Designing a nanobody against a Myxococcia SCP2 domain protein

The starting design is a 118-residue nanobody that sits on a largely helical patch of its target, an SCP2 sterol-binding domain-containing protein from Myxococcia.

Target sequence: MVKTVQEAFDAMPAAFQPQEARGLTVAYQFEISGEGGGEWYVDVRDGALTVARGRHPKPDVVFRATAENYLGIATGRINNAMAAVTGKIKIEGSMLTAMKLQKIFKR

Starting design: EVQLVESGGGLVQPGGSLRLSCAASGYTISDYVNGWYRQAPGKGREFVAAILVGYPPEYADSVKGRFTISRDNSKNTVYLQMNSLRAEDTAVYYCAAADPDDTFLFYWGQGTQVTVSS

Predicted structure:
């Protein structure tokens, strides 16, 4: 069971679906505030995945949330759509590009 | 095709109450996130309340204790009960729906005006 923000990001490579990422070149930045937070990015280059701590130089989409809210989303305690509606996760950039993240990782 | 039709807006004095209705078609309200947003003149659209089966209702801090979101599945209708209204509640109120399995796909109504004035 994922218990920290770092563990949530560590689990992403196992959930990655390269078939769904073919032809896709996109960078997602995550800015997680509060205790246990930090900065991570997810870089997808035509089916190749990088998940790293830090800042991507040119992210296509930036997600912002508190560590508590992000963990709730990652564990299913907070519904994704409810989080977006209530502002528990904030999204900067193309909404269509943000939606692709859901397709390239298993739920 | 999802359609959302708001009603129940109007002019009310401070301290008064209104109930907004959102009649939904094209989806079953118990399967979606349903919510209310508002937009005052010259301001951005702000979250007011949201409801999803299996989760507690959510409210903006500015309306907690005064507003209640609810639903009636038999009428496929979402409600916003607004009590203890204040001048700062003056806005166009929009009903919204979002597929809980598609975080970013939103549907909006056309809005209903609420004016709180002496």
């Amino acid at each position: 069971m994922v218990k920290t923000v770092q563990e949530a990001f560590d689990a992403m490579p196992a959930a990655f679906q390269p078939q769904e990422a073919r032809g896709l070149t996109v960078a997602y930045q995550f800015e997680i505030s509060g205790e246990g937070g930090g900065e991570w990015y997810v870089d997808v280059r035509d089916g190749a995945l990088t998940v790293a701590r830090g800042r991507h130089p040119k992210p296509d989409v930036v997600f912002r949330a508190t560590a508590e809210n992000y963990l709730g989303i990652a564990t299913g305690r907070i519904n994704n759509a409810m989080a977006a509606v209530t502002g528990k996760i904030k999204i900067e950039g193309s909404m269509l590009t943000a939606m692709k993240l859901q397709k390239i990782f298993k739920r | 095709e999802v359609q959302l039709v708001e009603s129940g807006g109007g002019l009310v004095q401070p301290g008064g109450s209104l109930r907004l209705s959102c009649a939904a078609s094209g989806y079953t309200i118990s399967d979606y996130v349903n919510g209310w947003y508002r937009q005052a003149p010259g301001k951005g659209r702000e979250f007011v309340a949201a409801i999803l089966v299996g989760y507690p209702p959510e409210y903006a801090d500015s309306v907690k204790g005064r507003f209640t979101i609810s639903r009636d599945n038999s009428k496929n209708t979402v409600y916003l009960q607004m009590n203890s209204l204040r001048a700062e509640d003056t806005a166009v109120y929009y009903c919204a729906a979002a597929d809980p399995d598609d975080t970013f796909l939103f549907y909006w109504g056309q809005g209903t005006q609420v004016t709180v004035s002496s």

Numbering runs sequentially along each chain and follows no antibody scheme. Binder residues V33, Y37, F47, A50 and L52 cover a surface centered on target M82 and V85, and binder E58 forms a salt bridge with target K88. From CDR3, F104 reaches a hydrophobic patch made of target I91, M95, A98 and M99. All structures here are computed, so every effect on binding is a prediction rather than a measurement.

Each mutant is made from the working design, meaning the best binder so far. Residues belong to the binder unless marked as the target's.

1. What do A50S, D99P and T103F do together? A50 rests on target M82, D99 grazes target A81, and T103 touches target N80 and A81 while hydrogen-bonding to target Q102. The mutant underperforms in silico and has no reliable pose. Phenylalanine cannot make that hydrogen bond and proline may distort CDR3, but the three effects cannot be separated.

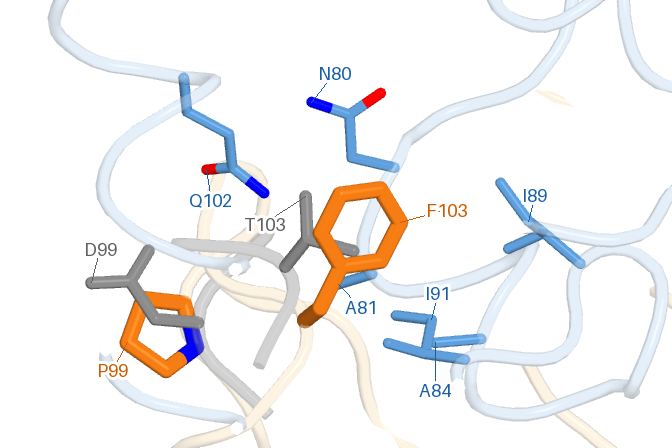
T103F and D99P with target N80, A81 and Q102; old side chains are gray, new ones orange and target residues blue. Here and below, any dashes link polar atoms that lie close in one sampled model; the description keeps to bonds found in a majority of the models.

2. P56 in CDR2 only brushes target M82, so what follows from P56K? Predicted affinity is about the same, and the starting design stays. Lysine makes equally little contact, suggesting that its charge remains in solvent.

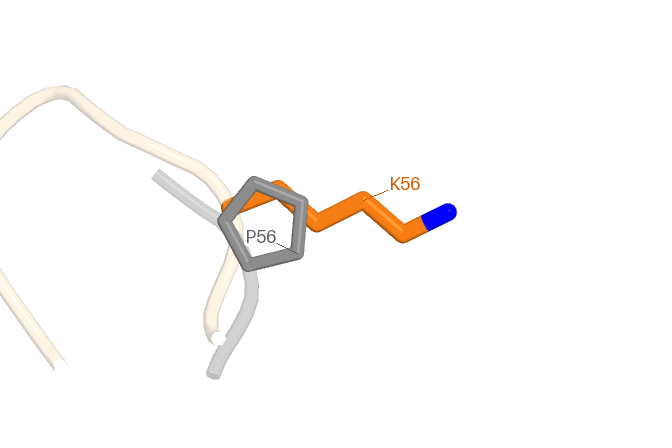
P56K, with no target residue near enough to draw.

3. How does CDR3 respond to A98V, P100A, T103S and L105I? A98 skims target V85, P100 skims target N79 and A81, T103 meets target N80, A81 and Q102, and L105 has no steady partner. The set is predicted to stabilize the complex and becomes the working design. V98 now lies against target A81 and V85, and I105 and D102 reach target M99. The added packing may outweigh the hydrogen bond that S103 no longer makes, though no substitution is isolated.

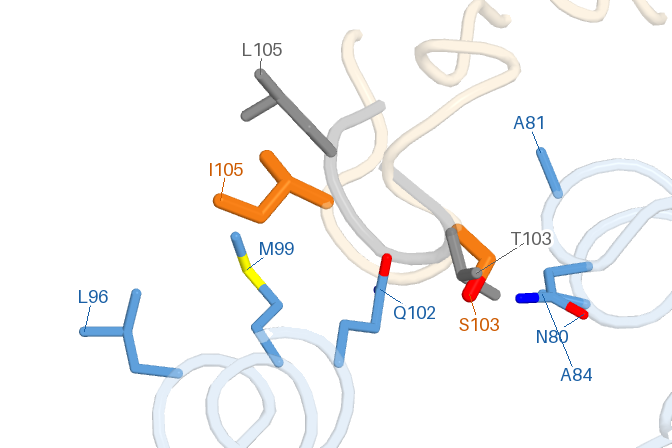
T103S and L105I with target N80, A81, M99 and Q102.

4. What happens when D102G removes a side chain resting on target M99? The mutant is comparable by the score and is not kept. The G102 backbone hydrogen-bonds to target Q102 and F104 gains target N80, while S103 loses its packing on target N80 and A81. These changes appear to cancel.

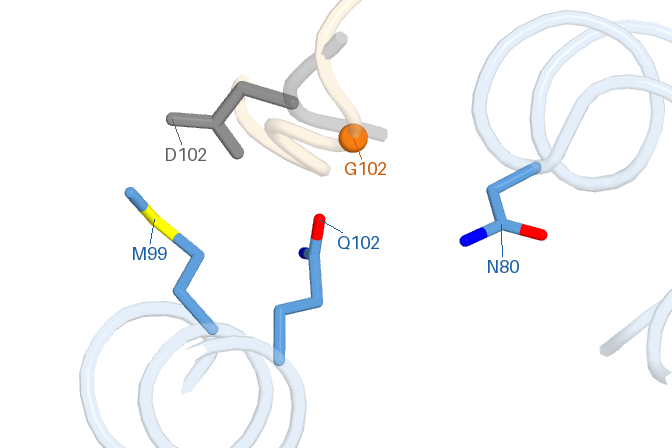
D102G with target N80, M99 and Q102.

5. D101 lies at the fringe of target Q102; how does D101S fare? Predicted affinity is essentially unchanged, so D101 stays. Serine is just as peripheral, which suggests that the charge here matters little.

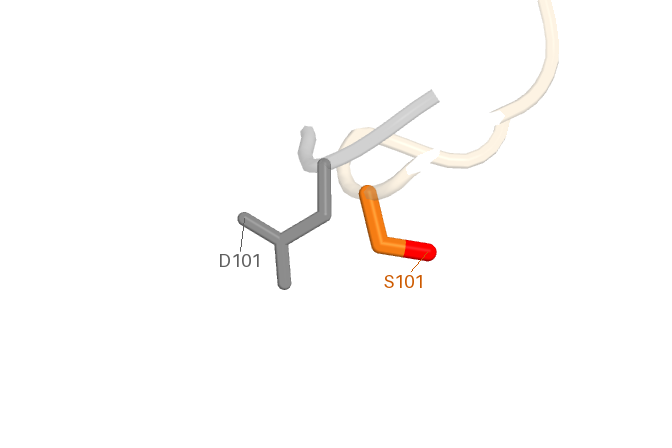
D101S, with no target residue within drawing range.

6. V33 in CDR1 nestles against target A81, M82 and V85. What does V33E do? It is predicted to destabilize the complex greatly, and no dependable pose emerges. The likely cause is the cost of burying a carboxylate among nonpolar side chains that cannot replace its water.

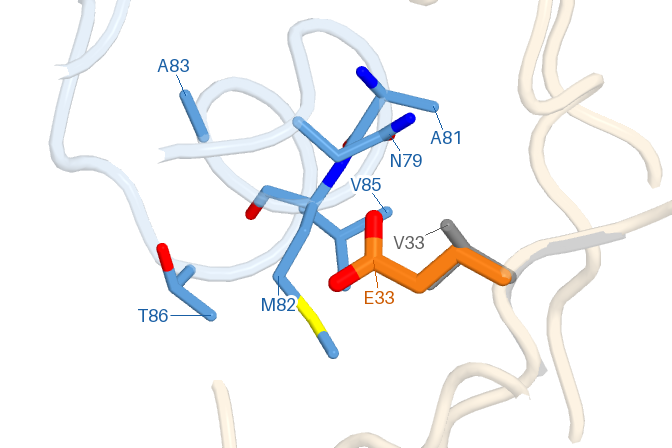
V33E laid onto the earlier design's pose, with target A81, M82 and V85.

7. What comes of E58S, D99E, F104L and F106I? E58 touches target M82 and T86 and pairs with target K88, D99 grazes target A81, F104 fills the hydrophobic patch, and F106 covers target V85. The mutant is inferior by the score and cannot be placed with confidence. Losing a salt bridge and two aromatic rings is a plausible cause, with each share unknown.

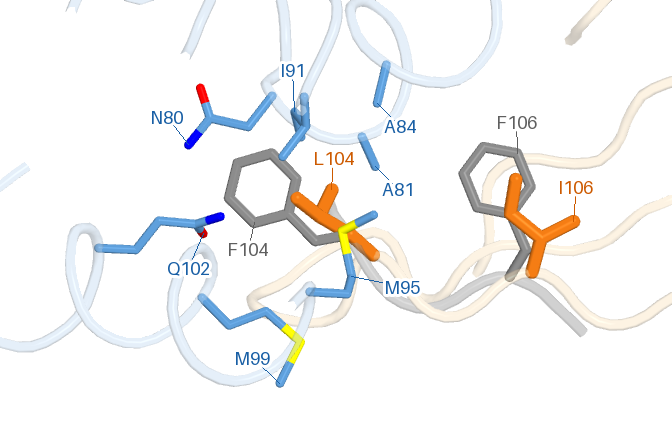
F104L and F106I with target A84, I91, M95 and M99.

8. D99 makes only glancing contact with target A81, so what is the effect of D99Y? Predicted affinity is much higher, and the substitution is carried forward. Y99 itself still hardly touches the target. Nearby, D102 trades target M99 for target Q102 and a salt bridge with target R107, F104 gains target N80, and S103 loosens from target N80 and A81. Tyrosine may therefore act indirectly, by reshaping CDR3.

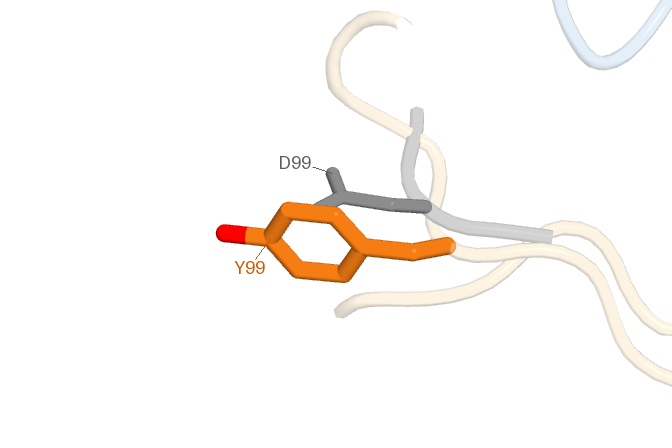
D99Y, with no target residue close enough to show.

9. F104 now contacts target N80, A84, I91, M95, A98, M99 and Q102. How does F104A compare? It underperforms in silico by a wide margin. Alanine reaches only target L96 and M99, while I105 loses target M95 and M99 and L52 loses target M82. The ring seems to be an anchor that also positions other parts of the binder.

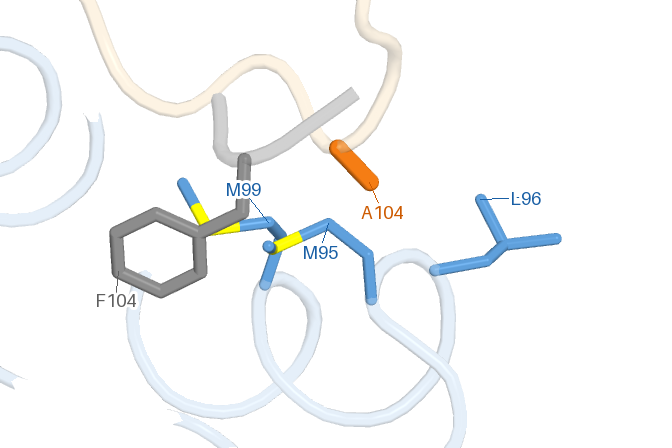
F104A, with the old binder laid onto the new pose beside target M95, L96 and M99.

10. What results from V98I, Y99V, S103G and F106V? V98 sits on target A81 and V85, F106 shares target V85, and Y99 and S103 touch the target only lightly. Predicted affinity is far lower, with no trustworthy pose. Removing the helpful Y99 probably contributes, and altered packing around target V85 or a floppier loop could add to the loss.

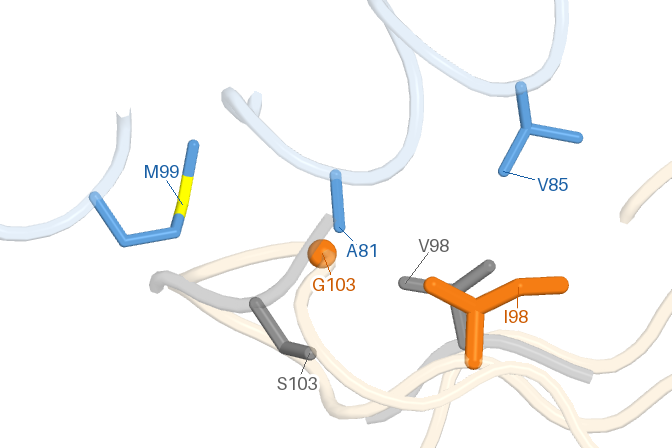
V98I and S103G with target A81, V85 and M99.

11. How do V53S, V98I, A100S and D102G combine? V53 has no lasting contact, V98 meets target A81 and V85, the A100 backbone hydrogen-bonds to target N79, and D102 engages target Q102 and R107. The mutant is far inferior by the score, and its placement is uncertain. It shares V98I with the previous mutant, so crowding there is one possibility, but that substitution is never tested alone.

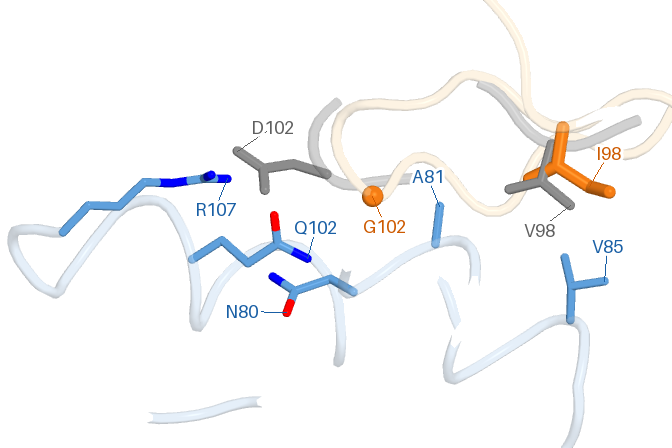
D102G and V98I with target A81, V85, Q102 and R107.

12. Y55 in CDR2 leans on target N79; what does Y55V change? The mutant outperforms the working design in silico and replaces it. Valine has no steady target contact, so the contacts do not explain the gain.

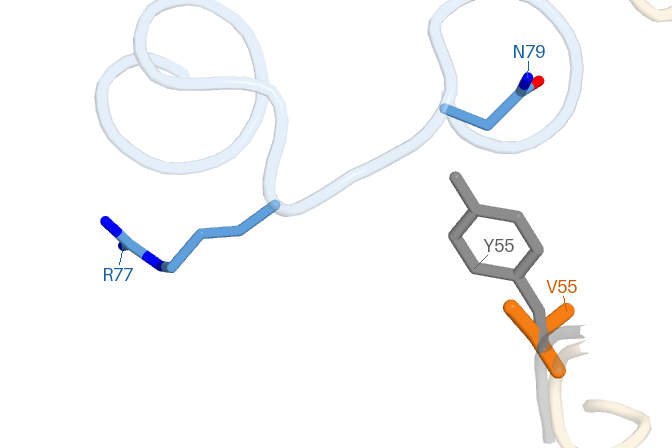
Y55V with target R77 and N79.

13. What is the joint effect of N34H, D102G and F104Y? N34 has no regular partner, D102 engages target Q102 and R107, and F104 occupies the hydrophobic patch. The trio is predicted to stabilize the complex and is kept. Y104 retains the hydrophobic contacts and adds a hydrogen bond to target N80. G102 gives up the salt bridge but keeps the backbone bond to target Q102, and H34 brushes target V85. Tyrosine plausibly suits a greasy patch with a polar rim, although the credit belongs to the set.

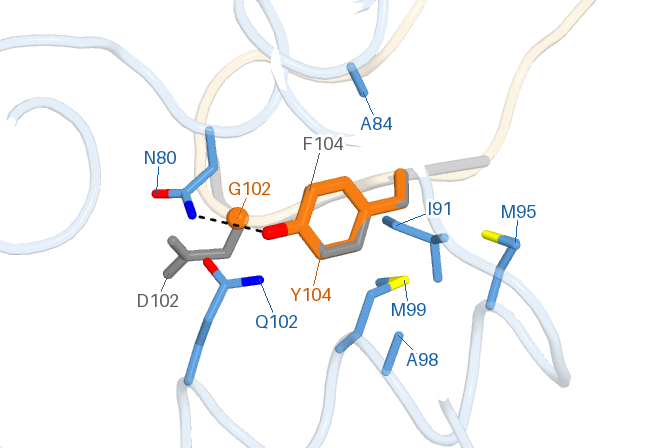
F104Y and D102G with target N80, I91, M95, M99 and Q102.

14. Where do L52F, G102L and I105Y lead? L52 lies on target N79 and M82, the G102 backbone bonds to target Q102, and I105 meets target M95 and M99. Predicted affinity is much lower. L102 adds packing on target N80, Q102 and R107, but F52 scarcely touches its partners and Y105 loses target M95. Y104 exchanges target M95 and M99 for target F63, suggesting that the added bulk displaces the anchor.

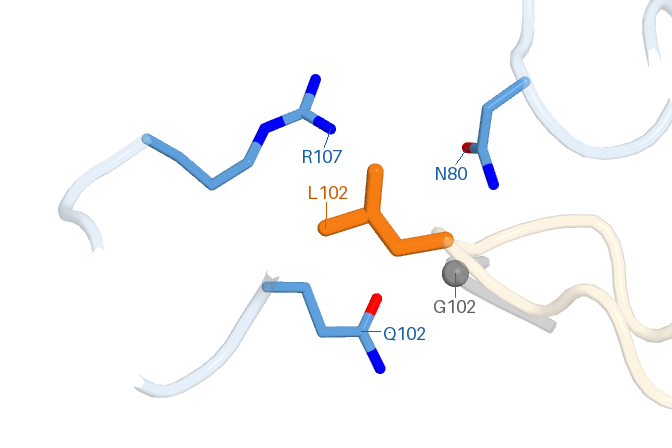
G102L with target N80, Q102 and R107.

15. What happens with V33I, Y104I and I105M? V33 contacts target A81, M82 and V85, Y104 spans the hydrophobic patch and target N80, and I105 touches target M95 and M99. The set is predicted to destabilize the complex severely, leaving no convincing pose. All three new side chains are hydrophobic, so shape probably matters too. Loss of the ring is a suspect, given F104A.

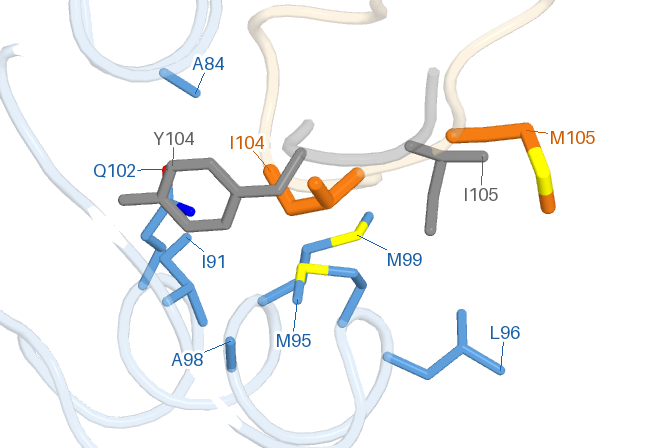
Y104I and I105M laid onto the earlier design's pose, with target I91, M95 and M99.

16. V55 now just grazes target M82; how does V55P fare? It is inferior by the score, and valine stays. Proline makes no steady contact, and its rigid backbone may suit CDR2 less well.

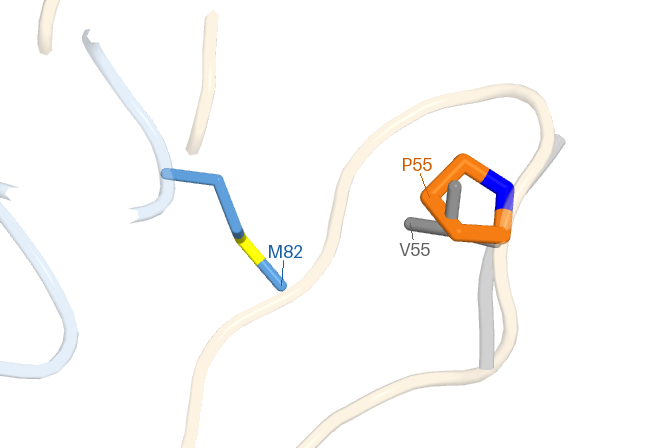
V55P with target M82.

17. S103 lightly touches target A81 and M99. What does S103T, a return to the starting residue, do? It strongly underperforms in silico. Threonine settles on target M99, but Y104 loses both that residue and its hydrogen bond to target N80, and I105 loses target M95. In this version of the loop, one extra methyl group seems enough to disturb the neighbors.

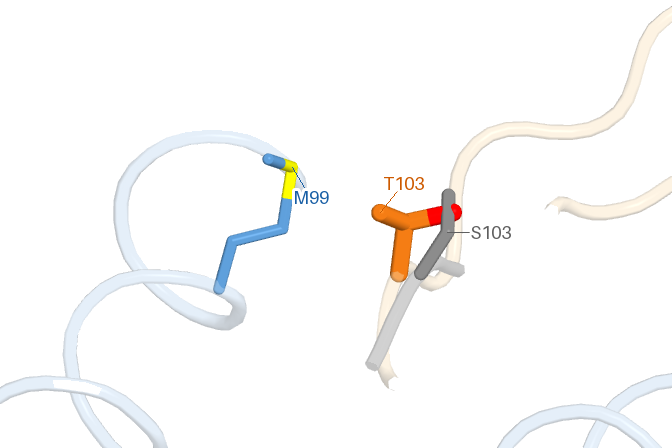
S103T with target M99.

18. What if the same serine, beside target A81 and M99, undergoes S103R? Predicted affinity is far lower, and serine stays. Arginine also rests on target M99, and again Y104 loses its bond to target N80 and I105 loses target M95. Similar losses from two such different side chains point to size more than charge.

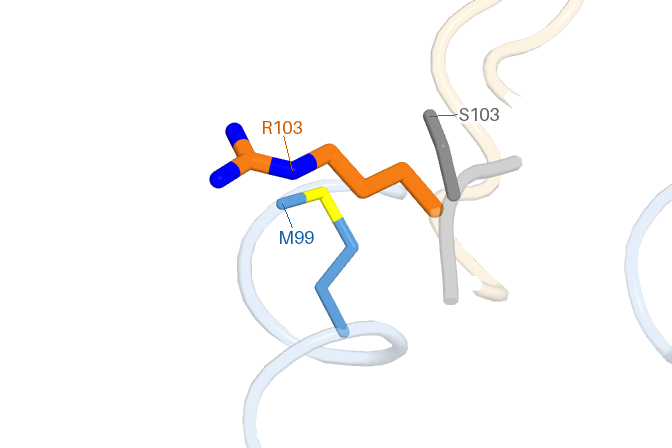
S103R with target M99.

The best design overall is mutant 13, which carries N34H, Y55V, A98V, D99Y, P100A, D102G, T103S, F104Y and L105I. Its predicted affinity is much higher than that of the starting design, and its interface is modeled with confidence.

Final design: EVQLVESGGGLVQPGGSLRLSCAASGYTISDYVHGWYRQAPGKGREFVAAILVGVPPEYADSVKGRFTISRDNSKNTVYLQMNSLRAEDTAVYYCAAVYADGSYIFYWGQGTQVTVSS

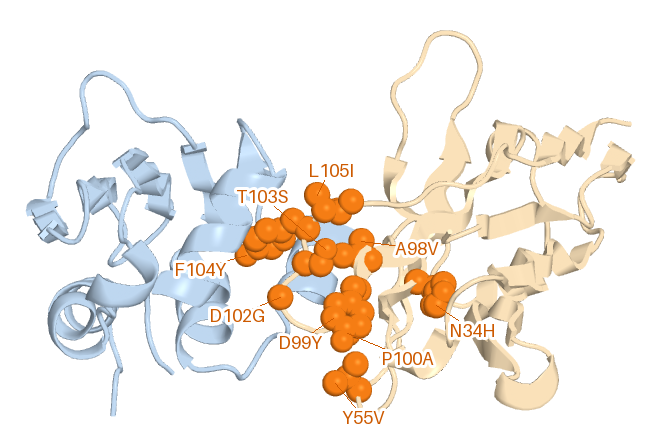
The whole final complex, with the target pale blue, the binder pale orange and side chains that differ from the start as orange spheres.

The predictions favor a binder that covers two nonpolar areas. Around target A81, M82 and V85, they favor compact hydrophobic residues at V33, A50, L52 and V98, flanked by aromatic Y37, F47 and F106, with E58 paired to target K88. On target I91, M95, A98 and M99, they favor an aromatic ring at 104 with I105 beside it, and tyrosine there can also hydrogen-bond to target N80. The backbone at 100 and 102 bonds to target N79 and Q102, while Y99, S103 and V55 are preferred despite little direct contact.

Single substitutions argue against a negative charge at 33, removing the ring at 104, enlarging S103 and placing proline at 55. Combined substitutions suggest, less certainly, avoiding extra bulk at 52, 98 and 105.